Notebook on a three-helix-and-more minibinder against the ribosomal protein eL30

The surface covered here is a patch on the archaeal large ribosomal subunit protein eL30, and its center is a loop running from G72 to S78. P74 and F75 stand out from that loop as greasy knobs. On one side lie I65, Q66 and A69 of a target helix; on another, R8 and L12 of a different helix; beyond F75 come I18, G19, I20 and E21. The patch is mostly hydrophobic, but R8, K42 and K73 give it positive charge at several points, and some backbone is open to hydrogen bonding. All the structures and all the verdicts below come out of a computer's prediction; nothing here has been measured at the bench.

Target sequence, eL30: MDVNRALRTVVLTGKAHIGIEQAKKAAKSGKAKMFVVAKNIKKEELETLKKLTKVPIYNYEGNNIQLGAACGKPFAISTLTIIEPGESNIMSLVS

The binder is a minibinder of 86 residues with four helices. In its modelled pose, Y14 and F17 of helix 1 and A45 of helix 2 rest against the target's P74, while I48 and K49 of helix 2 lie against F75. E52 forms a salt bridge with K73. In the loop that follows, I54 touches I18 and F75, D56 hydrogen-bonds to the backbone of I20 and E21, and E57 hydrogen-bonds to N64 and S78. On helix 3, D63 and W67 meet I65, and W67 also reaches A69, P74 and the backbone of K73. On helix 4, E76 pairs with R8, K77 lies on A69, Y80 covers R8, L12 and G72, and F81 covers G72 and P74.

Starting binder sequence: GEEEELEKKLREDYKEFANLLLEFKAAGDDKKKQDELIDKLYEVAARIKKREGIYDEEATKEDTRLWVEKNGGSSEKINYFLRLAQ

This is the structural model for those sequences.
């Protein structure tokens, strides 16, 4: 699977939130279907997210600059929350 | 409505970012021009991030420089932003 293409497809055709604060909110509300985290996410943020939810967390193999670019954004992304996968096959990463 | 106006402004921002990337690519090895363009690229990226409501991680000029270093020569990325602008 081309993970970068799947990420763009989620952003274009699905529903996703960017950032740790949105991830925490979605974890608490039960709306998240999966999370994607950059290789260099702060340990404290990752541990906090793991404590809030049992929803799968996929570890992206790139840093936050690369994850941002993969999502089609001109800025860094450390955490992406997937609410609706849309036309993407992104959910196969955590099955 | 308010949502449509935000979307219009974001399309304009993505178009501006793409055009600045084309200028950066055209500048070749002109370091002075590259520095000036990185400043402008940073301002646009930070503006896009703010309009999208993302405040968890501060946008920095260094992040923009690294982003452009890794991605700024990619025709695929430039074309993606131009398509978003339409």
């Amino acid at each position: 699977m081309d993970v970068n293409r799947a990420l763009r497809t989620v952003v274009l055709t699905g529903k996703a939130h960017i950032g740790i604060e949105q991830a925490k909110k979605a974890a608490k509300s039960g709306k998240a279907k999966m999370f994607v985290v950059a290789k260099n996410i702060k340990k404290e943020e990752l541990e906090t997210l793991k404590k809030l939810t049992k929803v799968p967390i996929y570890n992206y193999e790139g840093n936050n600059i690369q994850l941002g670019a993969a999502c089609g954004k001109p800025f860094a992304i450390s955490t992406l929350t997937i609410i609706e996968p849309g036309e993407s096959n992104i959910m196969s990463l955590v099955s | 409505g308010e949502e449509e106006e935000l979307e219009k402004k974001l399309r304009e921002d993505y178009k501006e970012f793409a055009n600045l990337l084309l200028e950066f690519k055209a500048a070749g090895d002109d370091k002075k021009k590259q520095d000036e363009l990185i400043d402008k690229l940073y301002e646009v990226a930070a503006r896009i991030k703010k309009r999208e409501g993302i405040y968890d991680e501060e946008a920095t000029k260094e992040d923009t420089r690294l982003w452009v270093e890794k991605n700024g020569g990619s025709s695929e990325k430039i074309n993606y932003f131009l398509r978003l602008a339409q």

This starting design is the first template. The first design carries two replacements on helix 4, K77Q and Y80I. In the template, K77 lies along the target's A69, and Y80 spreads over R8, L12 and G72. The pair is inferior by the score. I80 keeps only R8, Q77 has just a faint touch on A69 and G72, and Y14 loses its contact with P74. Isoleucine is smaller than tyrosine and has no ring, which may explain the lost coverage, though the two replacements can't be separated. The template is unchanged.

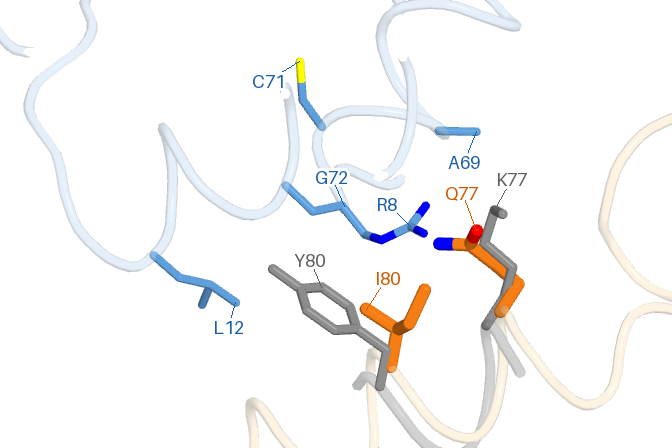
Close-up of Y80I and K77Q near the target's R8, L12, A69, C71 and G72, with old side chains in gray, new ones in orange and the target's residues in blue. Each close-up shows one of several predicted models, with close polar atoms joined by dashes; the text follows the consensus of the predictions, so the two can differ.

The next design joins Y80F with F81V. Y80 has the contacts just described, and its neighbor F81 sits on the target's G72 and P74. The calculation strongly disfavors the pair. F80 still covers R8, L12 and G72 and even adds V11 and C71, but V81 keeps only a trace of G72 and loses P74. The likely weak point is the smaller side chain at 81, though Y80F may contribute too. The template stays.

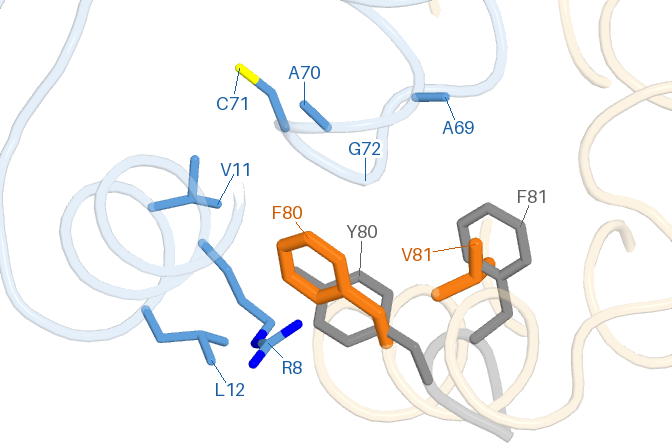
Close-up of Y80F and F81V with the target's R8, V11, L12, A69, A70, C71 and G72.

Helix 2 is next, with the single replacement I48F. I48 lies against the target's F75. By the score this design is far inferior to the template. F48 does touch both F75 and P74, yet Y14 and A45 both lose P74, and W67 loses I65. Phenylalanine is bulkier than isoleucine, so it probably crowds out neighbors that shared the same proline. The template keeps I48.

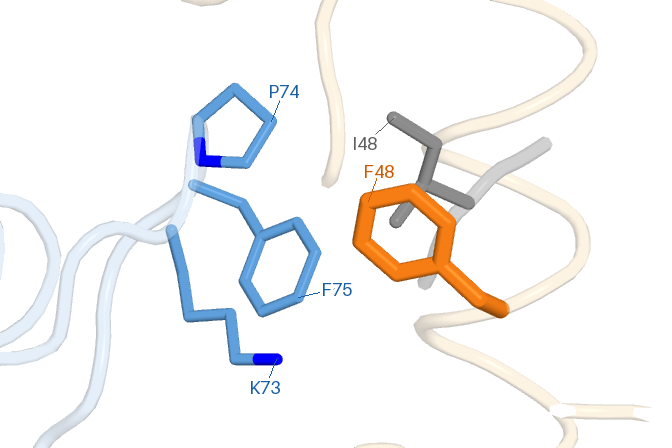
Close-up of I48F with the target's K73, P74 and F75.

On helix 3, D63F replaces an acid that rests against the target's I65. The result is disfavored by a wide margin. F63 gains contacts, touching I65, F75 and A76, but I48 lets go of F75, K77 lets go of A69, and E57 loses its hydrogen bond to N64. A large ring in place of a small charged group seems to shift the surroundings more than its own contacts repay. D63 remains in the template.

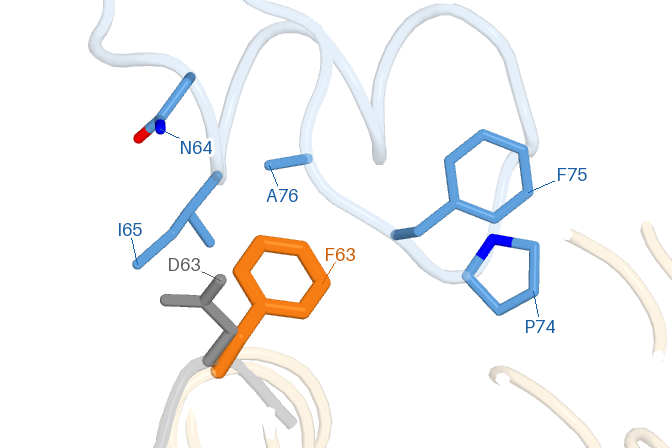
Close-up of D63F with the target's N64, I65, P74, F75 and A76.

Now K49L and Y80F are made together. K49 lies along the target's F75, and Y80 again covers R8, L12 and G72. This design, too, is far inferior by the score. Both new residues hold exactly the partners of the old ones, so the loss doesn't show at the replaced positions. It shows nearby: E76 gives up its salt bridge with R8, W67 leaves I65, and E57 loses N64. What the two replacements share is a loss of polarity, a possible but unproven cause. The template is unchanged.

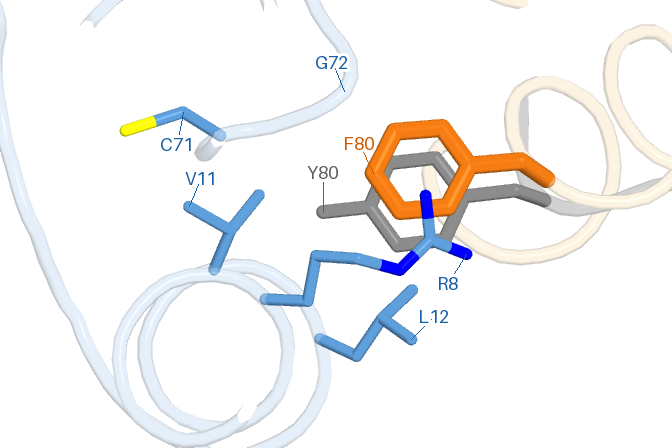
Close-up of Y80F, the old binder laid onto the new pose, with the target's R8, V11, L12, C71 and G72.

In the loop after helix 2, I54E takes out a hydrophobic residue that sits between the target's I18 and F75. The calculation disfavors it heavily. E54 leaves both partners and settles against G19, while D56 loses G19 and D63 loses I65. A charged side chain is a poor match for a greasy spot, which is the simplest reading. I54 stays.

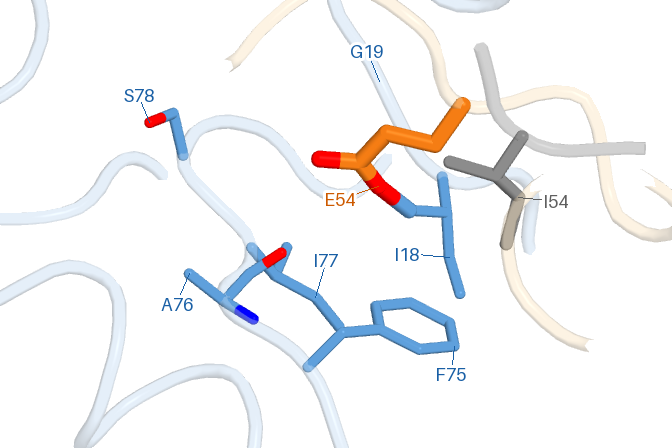
Close-up of I54E with the target's I18, G19, F75, A76, I77 and S78.

N71A looks like a mild replacement, since N71, at the end of helix 3, only grazes the target's A69. Even so, the design falls far below the template. The model can't place this variant reliably on the target, so there are no new contacts to read. So small a contact doesn't explain so large a drop, and the cause stays open. N71 is kept.

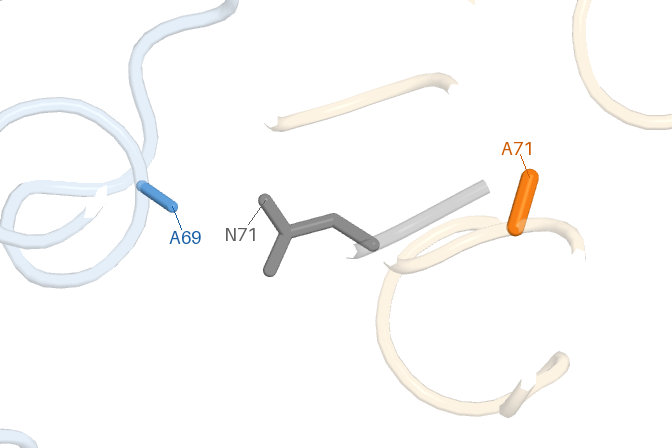
Close-up of N71A, the variant laid onto the earlier design's pose, with the target's A69.

The same position is then filled with a larger residue, N71L, in place of the asparagine that grazes A69. This is again far inferior by the score. L71 makes more contact than N71 did, lying on I65, Q66 and A69, while K77 trades its packing on A69 for a hydrogen bond to that residue's backbone. The added contacts don't account for the verdict. Both replacements remove a polar side chain, which may matter more than size here. N71 is kept once more.

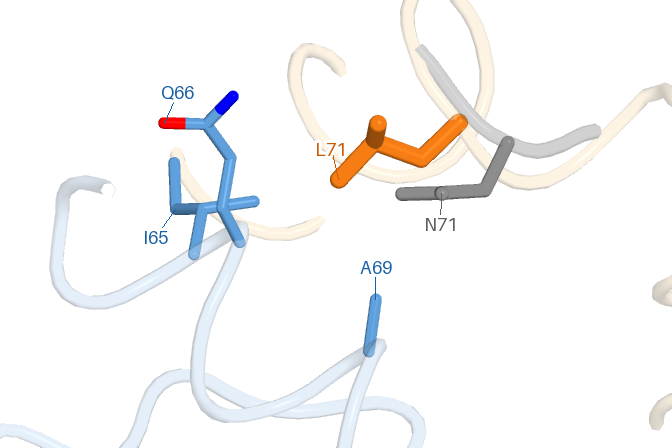
Close-up of N71L with the target's I65, Q66 and A69.

D63T and Y80R come as a pair. D63 touches the target's I65; Y80 covers R8, L12 and G72. The design is disfavored by a large margin, and no trustworthy pose comes with it. At position 80 the arginine brings positive charge toward the target's own R8, a likely source of repulsion, but D63T changes the binder as well and the blame can't be divided. Neither replacement enters the template.

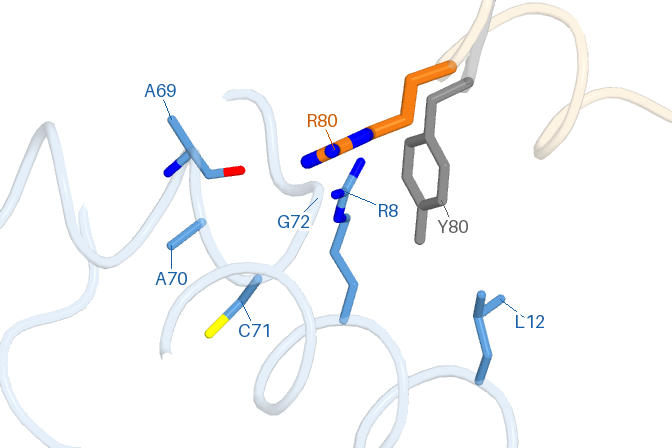
Close-up of Y80R, the variant laid onto the earlier design's pose, with the target's R8, L12, A69, A70, C71 and G72.

The loop is tried again with I54W and E57Q. I54 touches the target's I18 and F75, and E57 hydrogen-bonds to N64 and S78. The pair is inferior by the score, though not drastically. W54 holds on to I18 and F75, and W67 picks up F75, but Q57 is left with only light touches on I77 and S78. The lost hydrogen bonds are a plausible cost of giving up the acid, with the bulk of tryptophan as a second suspect. The template is unchanged.

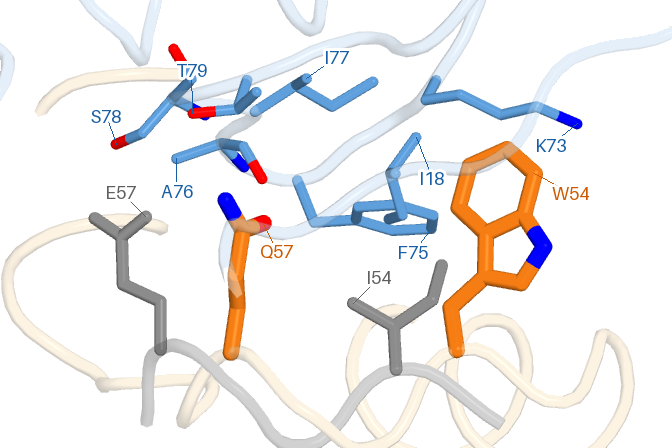
Close-up of I54W and E57Q with the target's I18, K73, F75, A76, I77, S78 and T79.

F17V trims an aromatic residue of helix 1 that rests against the target's P74. By the calculation this single replacement is strongly disfavored. V17 still reaches P74, but Y14 no longer does, and D56 loses G19 and its hydrogen bond to the backbone of I20. Valine offers less surface than phenylalanine, so the proline is probably less well covered. F17 stays.

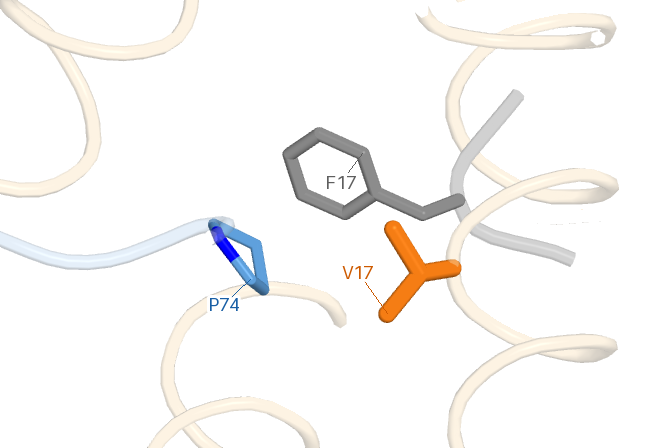
Close-up of F17V with the target's P74.

Y14D and F81L change two aromatics at once. Y14 hydrogen-bonds to the target's K73 and rests on P74; F81 covers G72 and P74. This design ends far below the template, and its placement on the target can't be trusted. An aspartate could in principle pair with K73, but it is too small and too polar to replace the tyrosine's cover on P74. The share of each replacement is unknown, and the template keeps both aromatics.

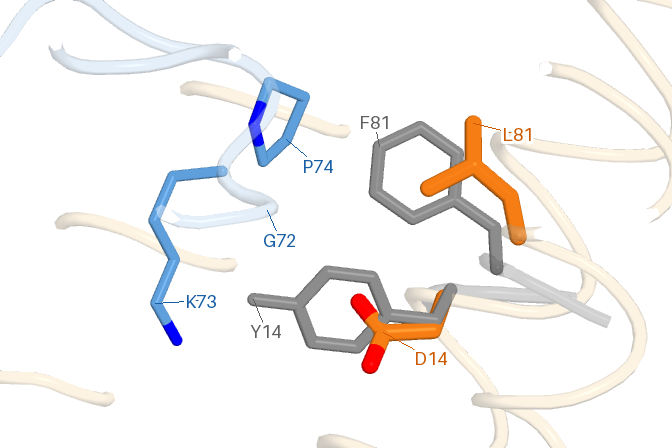
Close-up of F81L and Y14D, the variant laid onto the earlier design's pose, with the target's G72, K73 and P74.

Position 80 returns with Y80H alone, taking out the tyrosine that lies over the target's R8, L12 and G72. The design is superior by the score, and H80 enters the template. The histidine still rests on R8 and G72, and it adds hydrogen bonds to R8 and to the backbone of G72, while I48 drops F75. A side chain that is both aromatic and polar seems to suit this spot, where the earlier isoleucine, phenylalanine and arginine each lacked one of those features.

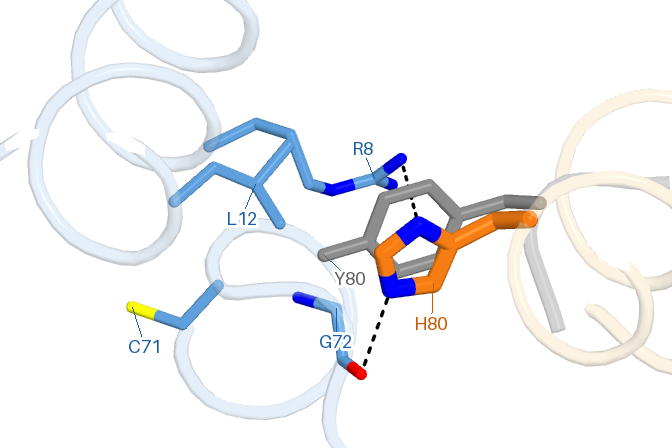
Close-up of Y80H with the target's R8, L12, C71 and G72.

From this new template, I54V and A59F are made together. I54 touches the target's I18 and F75; A59, farther along the loop, has no lasting contact with the target. The calculation favors the pair, and both replacements are carried forward. V54 keeps both of I54's partners, and F59 now lies on F75 and A76. Nearby, E57 gains G19 and I77, and I48 gains P74. The new aromatic surface beside F75 is a reasonable explanation, but A59F isn't tested apart from I54V.

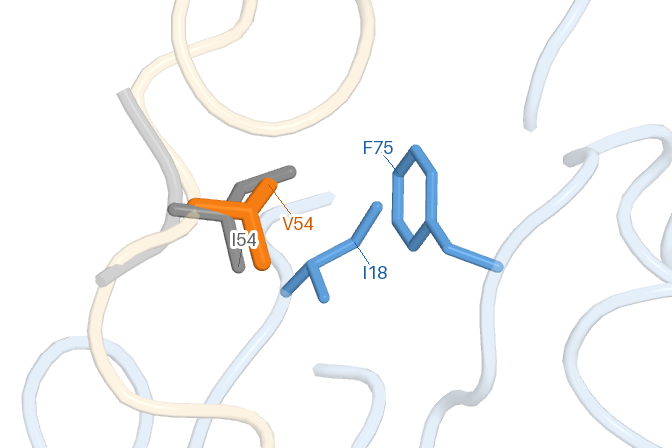
Close-up of I54V with the target's I18 and F75.

K61L and D63I are next, both on helix 3. K61 has no lasting target contact, and D63 still touches I65. Against the new template the pair is far inferior by the score, and the model gives it no dependable position on the target. Two charged residues become greasy ones, which may simply not suit this stretch of helix, but the contacts can't confirm it. The template holds.

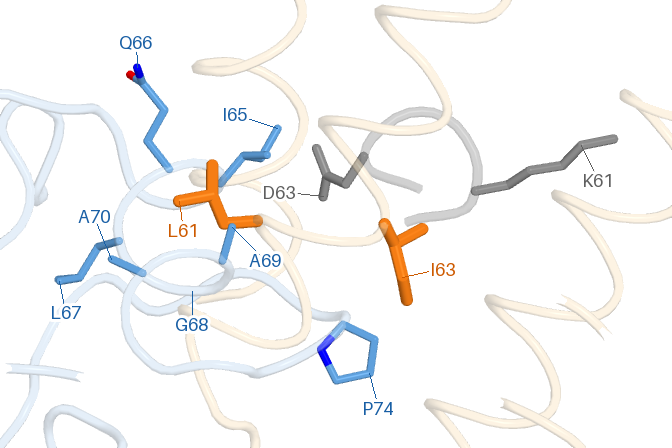
Close-up of D63I and K61L, the variant laid onto the earlier design's pose, with the target's I65, Q66, L67, G68, A69, A70 and P74.

D63I appears again, now beside K49M. K49 lies on the target's F75 and D63 on I65. This design is also heavily disfavored. M49 keeps F75, but I63 has no lasting contact with the target, D56 loses E21, and E57 loses G19. Both replacements remove charge, and the one at 63 also costs a contact, so it is the likelier culprit without being proven so. K49 and D63 stay.

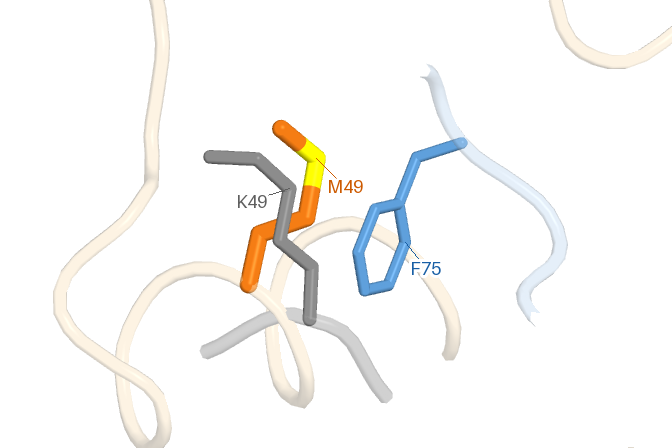
Close-up of K49M with the target's F75.

The following design combines E58D and K70A. E58 forms a salt bridge with the target's K42, and K70 rests on Q66. The score puts it level with the template, so neither replacement is adopted. D58 keeps the salt bridge, as its matching charge would suggest, while A70 loses Q66. Unless one effect hides the other, the K70 contact appears to count for little.

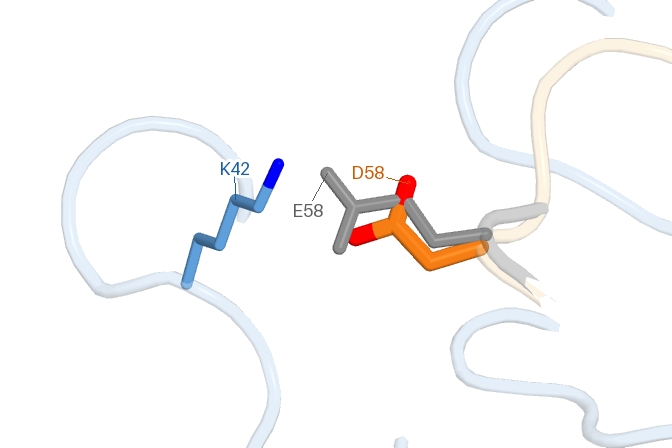
Close-up of E58D with the target's K42.

The overall best is therefore the template carrying Y80H, I54V and A59F. It is superior to the starting design by the score, and its predicted interface is a confident one.

Final binder sequence: GEEEELEKKLREDYKEFANLLLEFKAAGDDKKKQDELIDKLYEVAARIKKREGVYDEEFTKEDTRLWVEKNGGSSEKINHFLRLAQ

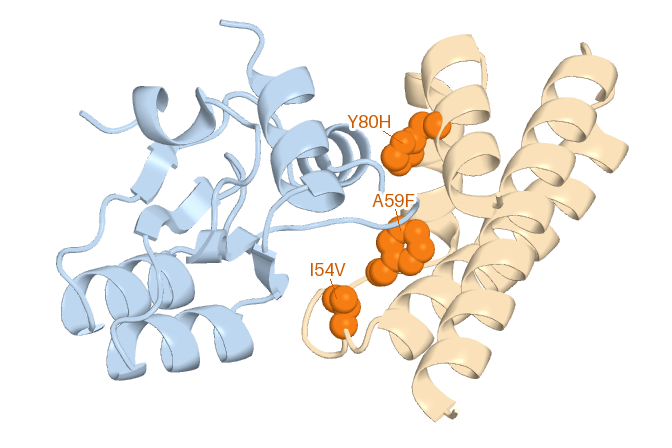
The whole final complex, with the target in pale blue, the binder in pale orange and the side chains that differ from the start as orange spheres.

Taken together, the predictions favor a binder that surrounds the target's P74 and F75 with well-fitted hydrophobic residues. F17 should stay a full aromatic, since valine there is strongly disfavored even though it still touches P74. Y14 and F81 look like aromatic positions too, although their replacements came only in pairs. I48 should not grow to phenylalanine. Position 54 wants a modest hydrophobic residue against I18 and F75: valine sits in the best design, glutamate does badly, and tryptophan does poorly alongside E57Q. An aromatic at 59 probably helps by covering F75 and A76.

Around that core, the predictions favor polar residues in particular places. Position 80, facing R8 and G72, does best with histidine; a purely greasy side chain or a positive one is a poor choice in every combination tried. An acid at 58 suits K42, and aspartate serves as well as glutamate as far as the paired test shows. The acids at 52, 56 and 76 match K73, the backbone of I20 and E21, and R8, but they are never varied, so their value is inferred from contacts alone. D63 and N71 are best left as they are: every replacement tried at either one is far worse, even where it adds contacts, and the reason remains unclear. K49 also looks safer as lysine, though it is changed only in company. The broad caution is that extra contact at one residue doesn't make up for neighbors pushed out of place.